Interviewer: What chemical problem does this site pose?

Designer: The target, an addiction module component from Alphaproteobacteria, offers a mostly helical surface where alanines, a proline and tryptophans lie among charged and polar groups. A binder has to cover nonpolar side chains of very different sizes while accommodating their polar neighbors. Every complex discussed here is a computed model, and every outcome is a prediction rather than a measurement.

Interviewer: The target sequence is: MTREEILAVLGPVDETLLTEIAATGASAPELAQAWAWVNADEALVNDGRPLPSGRVAELVDLLSEPQQDEEM

The starting design, a 90-residue minibinder, is: SSPYMREVLKETLEMIKIKMEYLAETLKALKSNNPIVKQAIIILEVLISLIKEMLENPEEITEEQVMEYADALEPFEVLVDKIVEKHRNN

Co-folded model of the target and the binder:
Amino acid sequence: MTREEILAVLGPVDETLLTEIAATGASAPELAQAWAWVNADEALVNDGRPLPSGRVAELVDLLSEPQQDEEM
Amino acid sequence: SSPYMREVLKETLEMIKIKMEYLAETLKALKSNNPIVKQAIIILEVLISLIKEMLENPEEITEEQVMEYADALEPFEVLVDKIVEKHRNN
């Protein structure tokens, strides 16, 4: 994805995060999938469901930083 | 490539788009100020637009692309269900 495409999906994000996401080579649906898992995490983590693997899992990790505590 | 396979991929992608449209409209009906809800709508509309472009060039649609959109749909279905549930409780 280009930087503009990432911004279209996520809105404004930190420059470091934007660069890291671009480096994964992810597609728009992969980024969207990761975003949805991270933001469903409040509801889904309580179910103990494993995270996706591969590039989506990498994106989930990136989108979770520095939010290990979430937006309490 | 097989005309049958192209038709299956096209029909599957159309179904995914319709489901994403339903999710986006569901979230819009909440009229929520929650930034997660607003961002979910934006992302769904981006995906819907990309699917529309793919459907204009069905010869270029691959099984891998369709699976990527199907895989993205699943967590959005779960997310929207939870958003709606929380909205009703508040």

The first trial is p.Leu47Tyr. What does that leucine touch, and what happens?

Designer: Leu47, in the binder's second helix, rests against target Ala28, Pro29 and Ala32. The mutation is predicted to impair binding severely, so the start remains the working design. Tyrosine hydrogen-bonds to the target backbone at Ala28, Pro29 and Gln33, but binder Glu68 and Pro75 lose some packing. The ring may be too bulky to let the helices settle.

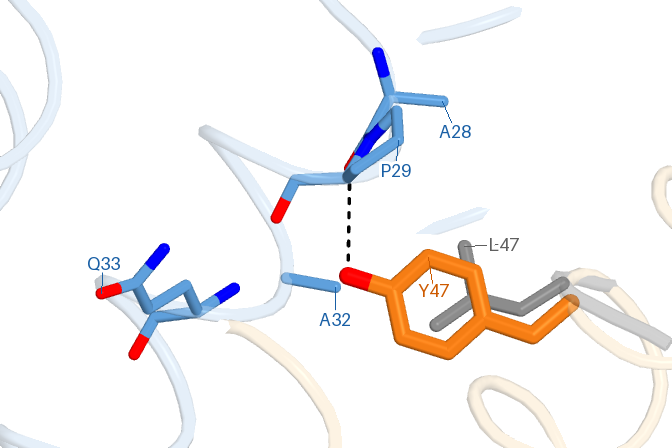
The p.Leu47Tyr site, with the old side chain gray, the new one orange, and target Ala28, Pro29, Ala32 and Gln33 blue. Throughout, dashed lines are the polar contacts of just the one model drawn; the text counts only contacts that most of the models share.

Interviewer: What about p.Gln39Arg, in the same helix?

Designer: The glutamine hydrogen-bonds to the backbone of target Val9 and lies against Leu10 and Trp35. The mutant outperforms the start in silico and becomes the working design. Arginine keeps those contacts, while binder Val46 gains target Ala8 and binder Val78 gains target Arg49. The benefit may come from a small shift in how the binder sits.

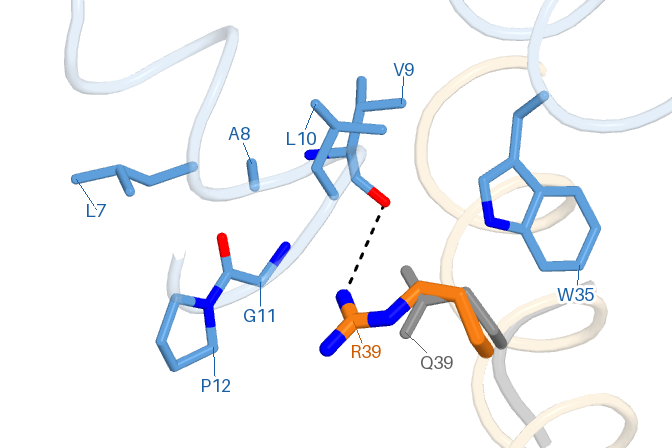
Mutation p.Gln39Arg beside target Val9, Leu10, Gly11 and Trp35.

Interviewer: How do p.Asp71Gln and p.Val78Ile fare together?

Designer: Both are in the third helix, where Asp71 grazes target Gln33 and Val78 meets target Ala43, Leu44 and Arg49. The calculation shows no real preference, and neither is kept. Glutamine stays peripheral, and isoleucine meets target Trp37 and Arg49. Binder Arg39 loses its backbone hydrogen bond and Lys82 its contact with target Ala43, so gains and losses may cancel.

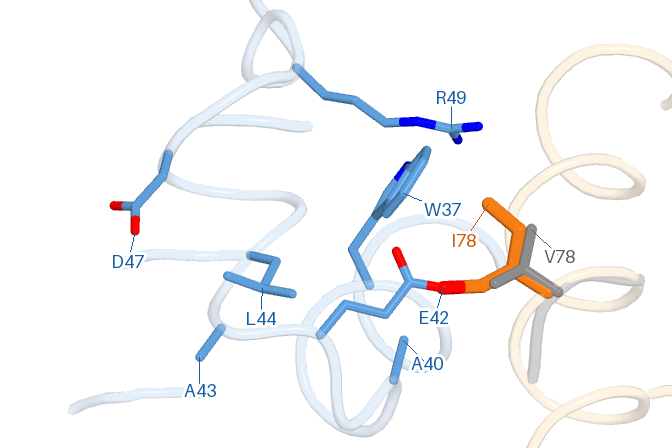
Mutation p.Val78Ile among target Trp37, Ala43, Leu44 and Arg49.

Interviewer: And p.Ile42Lys?

Designer: This second-helix isoleucine only brushes target Ala8. Predicted binding is essentially unchanged, and Ile42 stays. Lysine makes equally little contact, which probably explains why a charge is tolerated. The hydrogen bond from binder Arg39 disappears again without evident cost.

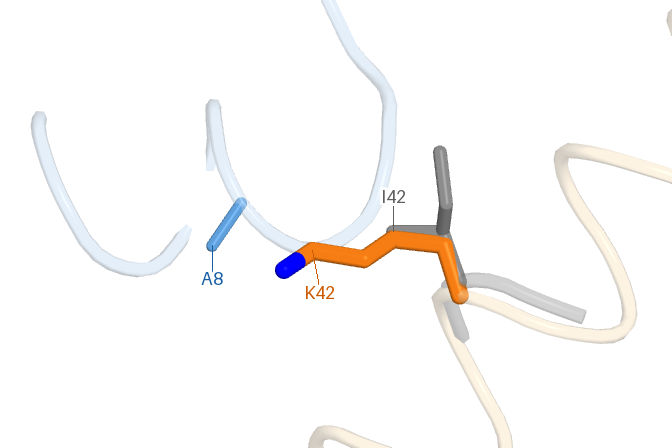
Mutation p.Ile42Lys near target Ala8.

Interviewer: What comes of p.Tyr69Phe with p.Glu74Asn?

Designer: In the third helix, Tyr69 contacts target Pro29, and Glu74 forms a salt bridge with target Arg49. The pair performs on a par with the working design and is set aside. Phenylalanine still meets Pro29, but asparagine has no lasting partner, and binder Arg39, Leu47 and Val78 shed contacts. Neither the hydroxyl nor the salt bridge seems essential.

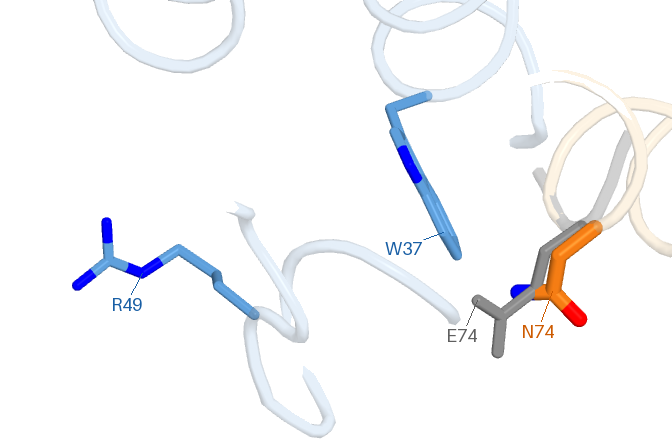
Mutation p.Glu74Asn with target Trp37 and Arg49.

Interviewer: How about p.Asp71Val plus p.Leu79Pro?

Designer: Asp71 skims target Gln33, while Leu79, further along the third helix, covers target Trp35, Asn39 and Ala40. The calculation disfavors the pair. Valine remains marginal, and proline trades the leucine's partners for target Leu44. The Glu74 salt bridge and some packing by binder Ala72 and Pro75 also go. Proline lacks the backbone NH that a helix uses for hydrogen bonding, making it the likelier cause, though it is not isolated.

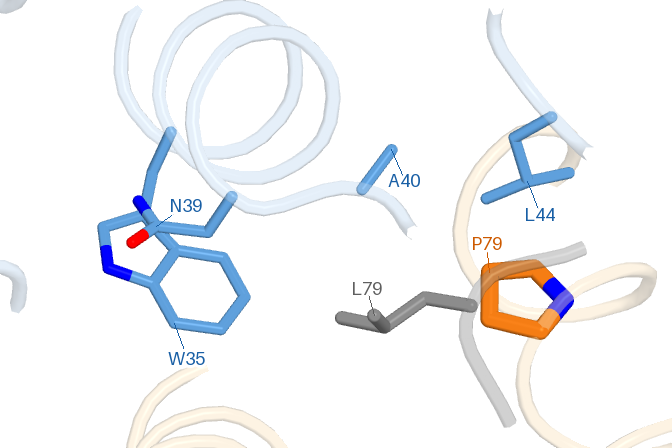
Mutation p.Leu79Pro with target Trp35, Asn39, Ala40 and Leu44.

Interviewer: And p.Leu79Lys with p.Lys82Ile?

Designer: Leu79 has those same partners, and binder Lys82 touches target Ala43. This variant underperforms in silico and is dropped. Lys79 keeps Trp35 and hydrogen-bonds to the backbone of target Asn39, and Ile82 keeps Ala43. However, binder Ala72 and Pro75 lose packing around target Gln33 and Trp37. Partly burying a charge may cost more than the new bond returns, although either mutation could contribute.

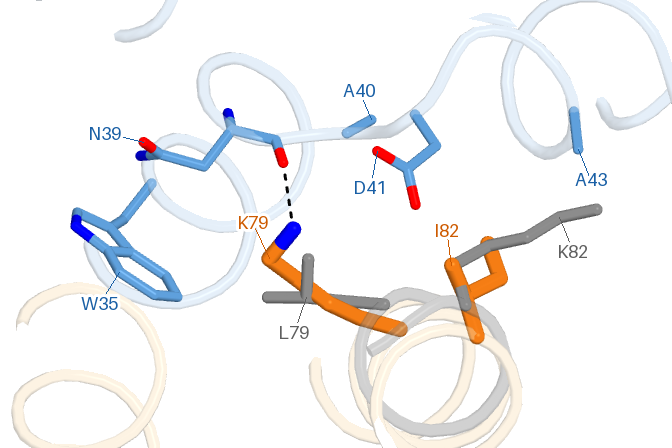
Mutations p.Leu79Lys and p.Lys82Ile near target Trp35, Asn39, Ala40 and Ala43.

Interviewer: What happens with p.Glu74Gly and p.Pro75Val?

Designer: Glu74 pairs with target Arg49, and its neighbor Pro75 sits against target Gln33, Ala36, Trp37 and Leu44. Together the mutations are predicted to improve binding, and both join Arg39 in the working design. Glycine gives up the salt bridge, while valine contacts Gln33, Leu44 and Arg49. Binder Val78 exchanges Arg49 for target Asp47, and binder Ala72 loses Gln33. Removing a proline may relax the third helix, but the credit belongs to the pair.

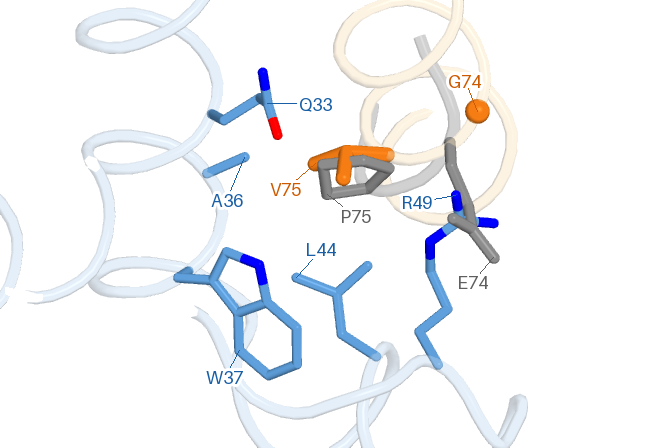
Mutations p.Pro75Val and p.Glu74Gly with target Gln33, Ala36, Trp37, Leu44 and Arg49.

Interviewer: What do p.Arg39Trp and p.Glu68Phe do?

Designer: Arg39 engages target Val9, Leu10 and Trp35. Glu68, in the third helix, hydrogen-bonds to target Ser27 and, through backbone, Gln33, and lies against Pro29 and the like-charged Glu30. The combination is disfavored and goes no further. Tryptophan keeps the arginine's contacts and adds target Gly11, whereas phenylalanine keeps only the packing. Binder Leu79 loses Trp35 and Val78 loses target Ala43, so the added bulk may disturb the fit elsewhere.

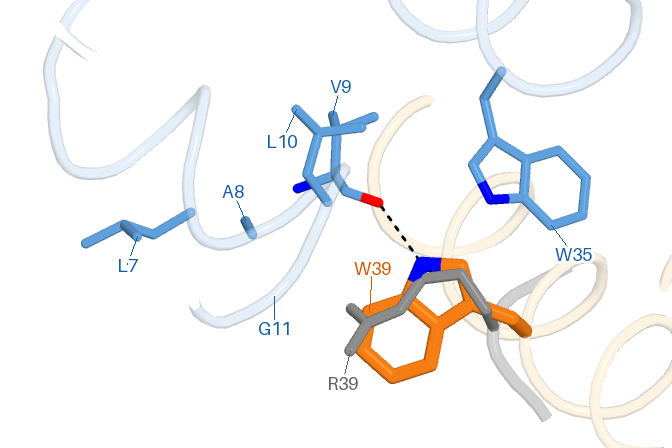
Mutation p.Arg39Trp beside target Val9, Leu10, Gly11 and Trp35.

Interviewer: And p.Phe76Met alone?

Designer: This third-helix ring covers target Ala32, Trp35 and Ala36. The computed outcome is about the same, so Phe76 remains. Methionine reaches those residues only lightly, but binder Leu79 picks up Ala36, perhaps compensating.

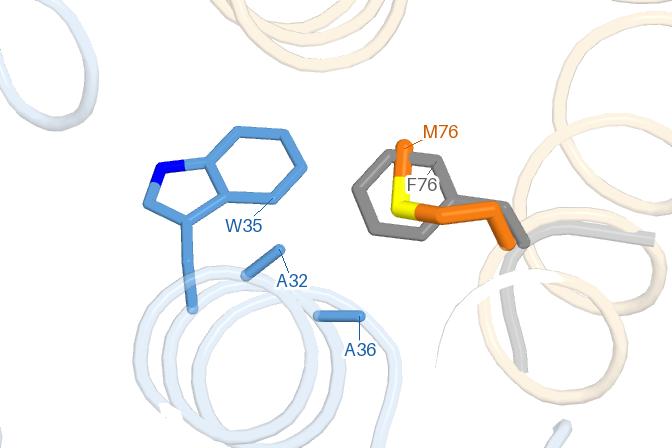
Mutation p.Phe76Met facing target Ala32, Trp35 and Ala36.

Interviewer: What about p.Glu68Asp combined with p.Leu79Met?

Designer: Glu68 has its contacts with target Ser27, Pro29, Glu30 and Gln33, while Leu79 now leans only on target Trp35. The pair is neither favored nor disfavored, and is not adopted. The shorter aspartate loses the hydrogen bonds but stays against Pro29 and near Glu30. Methionine adds target Ala36 and Ala40. The effects could cancel, or both could be small.

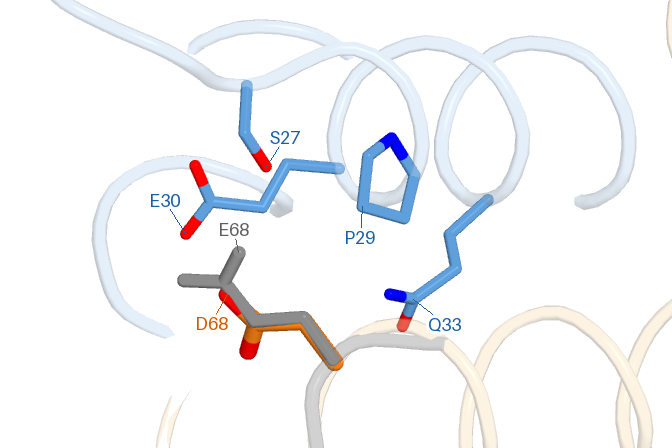
Mutation p.Glu68Asp with target Ser27, Pro29, Glu30 and Gln33.

Interviewer: How do p.Ile43Phe and p.Val78His turn out?

Designer: Ile43, in the second helix, fits against target Val9, Ala32 and Trp35, and Val78 meets target Ala43, Leu44 and Asp47. The pair is predicted to impair binding and is discarded. Phenylalanine adds target Leu10 and Leu31, and histidine hydrogen-bonds to Asp47 while exchanging Ala43 for target Arg49. Neighboring contacts rearrange too. Crowding is possible, but the contacts do not explain the decline.

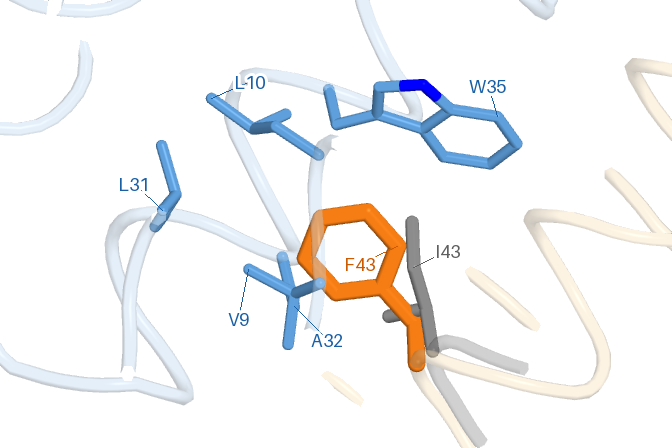
Mutation p.Ile43Phe among target Val9, Leu10, Leu31, Ala32 and Trp35.

Interviewer: What does p.Glu68Asp do by itself?

Designer: The glutamate reaches target Ser27 while contacting Pro29, Glu30 and Gln33. Shortening it leaves predicted binding about level, and Glu68 is retained. Aspartate loses the Ser27 hydrogen bond, keeps Pro29 and the backbone bond to Gln33, and remains near Glu30. The Ser27 bond seems to add little, perhaps because water can satisfy the same groups.

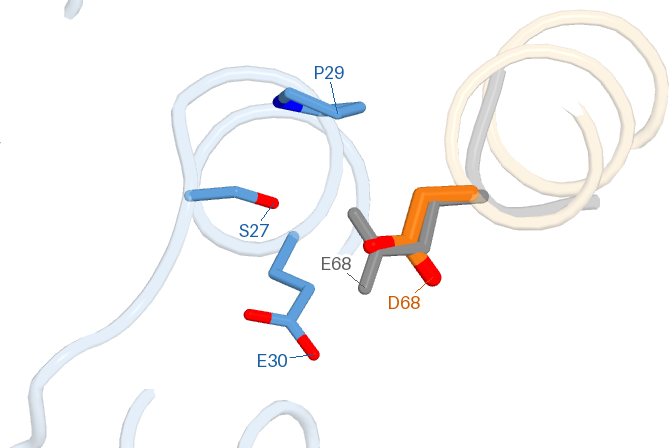
Mutation p.Glu68Asp near target Ser27, Pro29 and Glu30.

Interviewer: And p.Val46Ile?

Designer: Val46, in the second helix, touches target Ala8. The mutant roughly matches the working design in silico and is not kept. Isoleucine extends to target Val9 as well, but its extra carbon probably buries too little surface to matter.

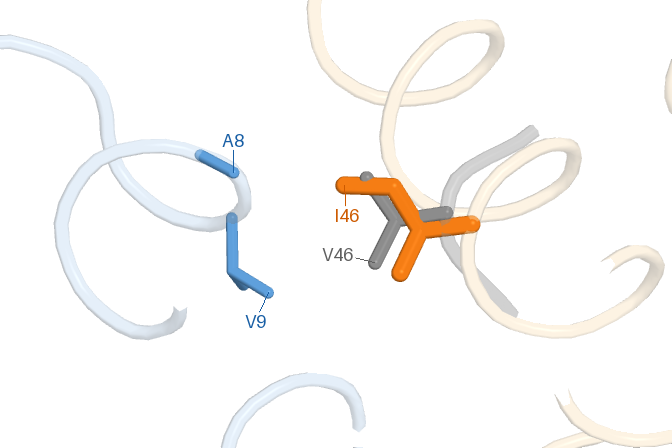
Mutation p.Val46Ile beside target Ala8 and Val9.

Interviewer: What follows from p.Ile36Arg with p.Leu47Phe?

Designer: Ile36, also in the second helix, lies against target Trp35 and Asn39, and Leu47 against target Ala28, Pro29 and Ala32. The variant underperforms in silico, so both original residues stay. Arginine loses Trp35. Phenylalanine keeps the leucine's partners, yet binder Ile43 loses Ala32 and Phe76 loses target Ala36. Uncovering the tryptophan could be responsible, as could a ring wedging the surfaces apart.

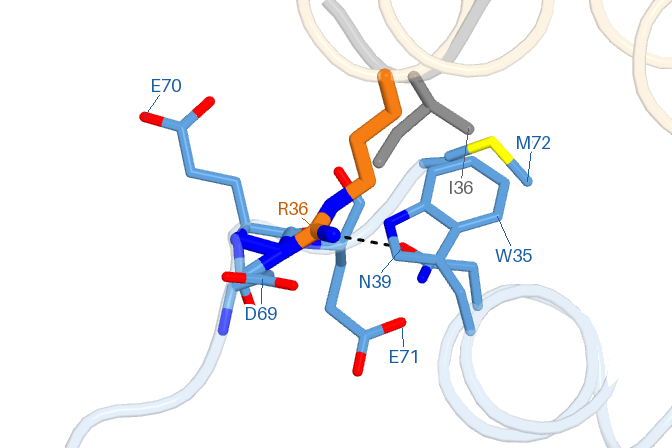
Mutation p.Ile36Arg with target Trp35, Asn39 and Asp69 through Met72.

Interviewer: How about p.Leu50Asp and p.Asp71Glu?

Designer: Leu50, in the second helix, just skirts target Glu5 and Ala28, and Asp71 does likewise with target Gln33 and Arg49. The prediction hardly moves, and the working design stands. Both new side chains make only glancing contact, and binder Val75 loses Arg49. These positions probably leave a charge enough access to water.

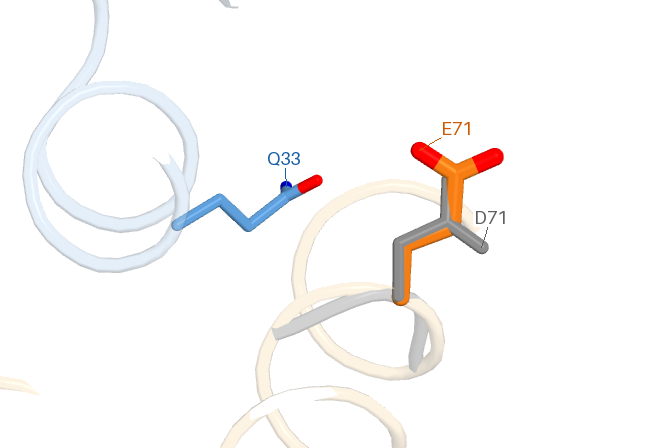
Mutation p.Asp71Glu near target Gln33.

Interviewer: And p.Ile36Val with p.Leu47Trp?

Designer: Ile36 again starts on target Trp35 and Asn39, and Leu47 on target Ala28, Pro29 and Ala32. The calculation strongly disfavors this pair, which is dropped. Valine preserves its partners, but tryptophan loses Ala28. Binder Ile43, Val46 and Glu68 lose target Ala32, Ala8 and Ser27, respectively. Given the tyrosine and phenylalanine trials, excess bulk at position 47 is the likeliest cause, though only tyrosine appears alone.

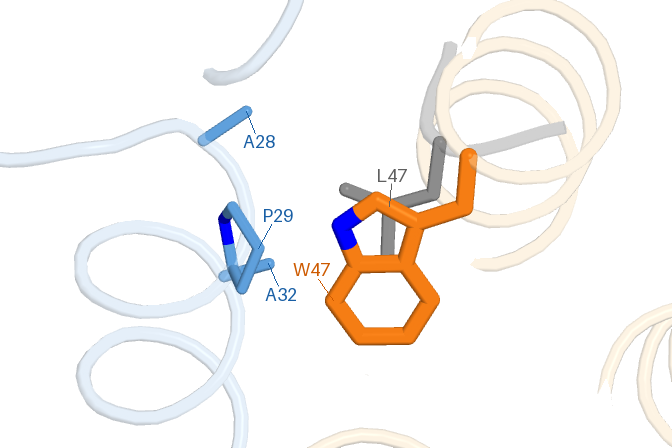
Mutation p.Leu47Trp facing target Ala28, Pro29 and Ala32.

Interviewer: What does p.Leu79Met do by itself?

Designer: The leucine rests on target Trp35. There is no appreciable change in predicted binding, so it stays. Methionine keeps Trp35 and adds target Ala36 and Ala40, while binder Val75 loses target Arg49. Either nonpolar chain appears adequate, and both halves of the earlier pairing with p.Glu68Asp now look neutral.

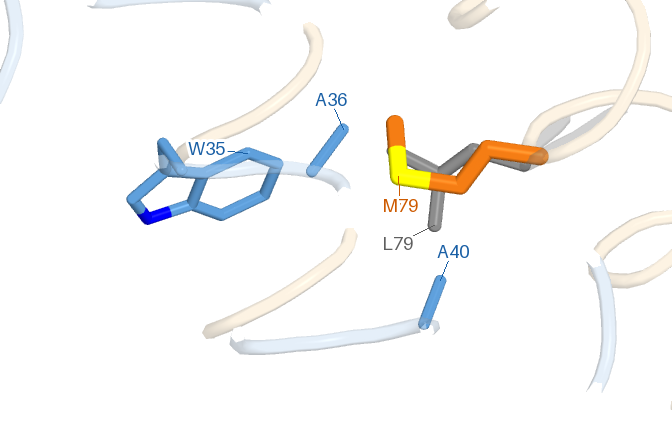
Mutation p.Leu79Met beside target Trp35, Ala36 and Ala40.

Interviewer: What about p.Glu68Trp with p.Gly74Tyr?

Designer: Glu68 contacts target Ser27, Pro29, Glu30 and Gln33, while Gly74 scarcely reaches target Arg49. The pair comes out about even in silico and is not carried forward. Tryptophan lies over Ser27, Pro29 and Glu30 without the hydrogen bonds. Tyrosine meets Arg49 and hydrogen-bonds to target Asp47. Binder Asp71 gains a salt bridge to Arg49, and Val75 gains target Ala36 and Trp37. Why all this brings no benefit is unclear. Tolerance of a ring at 68 does suggest that p.Arg39Trp is the costlier partner of p.Glu68Phe.

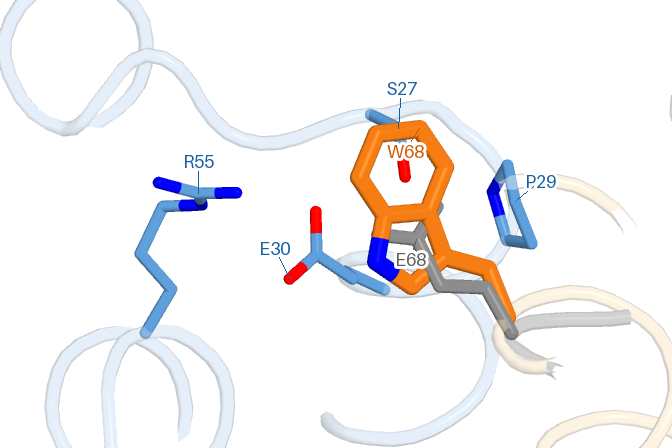
Mutation p.Glu68Trp with target Ser27, Pro29, Glu30 and Arg55.

Interviewer: Which design is best overall?

Designer: The one carrying p.Gln39Arg, p.Glu74Gly and p.Pro75Val. It outperforms the start by a wide margin in silico, and its interface is predicted with confidence.

Its sequence is: SSPYMREVLKETLEMIKIKMEYLAETLKALKSNNPIVKRAIIILEVLISLIKEMLENPEEITEEQVMEYADALGVFEVLVDKIVEKHRNN

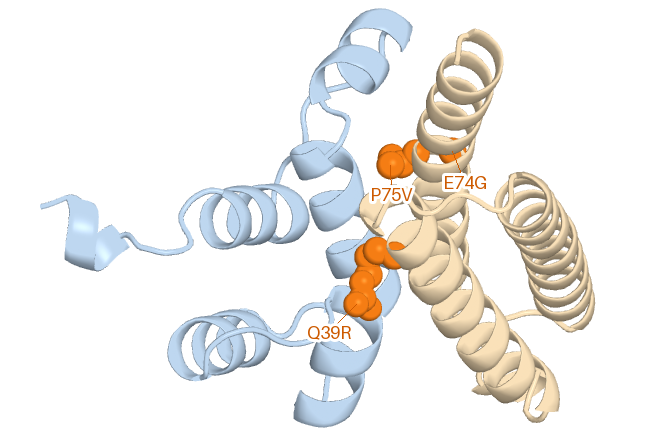
The whole final complex, with the target pale blue, the binder pale orange, and side chains that differ from the start as orange spheres.

Interviewer: So what does this target want from a binder?

Designer: The predictions favor a largely nonpolar face built from the second and third helices. Binder Ile36, Ala40, Ile43, Phe76 and Leu79 surround target Trp35, with methionine an acceptable substitute at 76 or 79. Leucine suits position 47, against target Ala28, Pro29 and Ala32, while binder Tyr69 and Ala72 also cover that proline. Arginine is favored over glutamine at 39, beside target Val9 and Leu10. Gly74 with Val75 is favored over glutamate with proline, placing Val75 and Val78 against target Leu44.

The clearest thing to avoid is an aromatic ring at binder position 47. Proline or lysine at 79, arginine at 36, tryptophan at 39, and phenylalanine at 43 with histidine at 78 also appear in disfavored designs, though only within paired mutations. Positions 42, 46, 50, 68 and 71 tolerate some change without predicted gain. Overall, the calculation appears to favor side chains that let both helices sit snugly, and extra contacts or hydrogen bonds alone do not reliably improve predicted binding.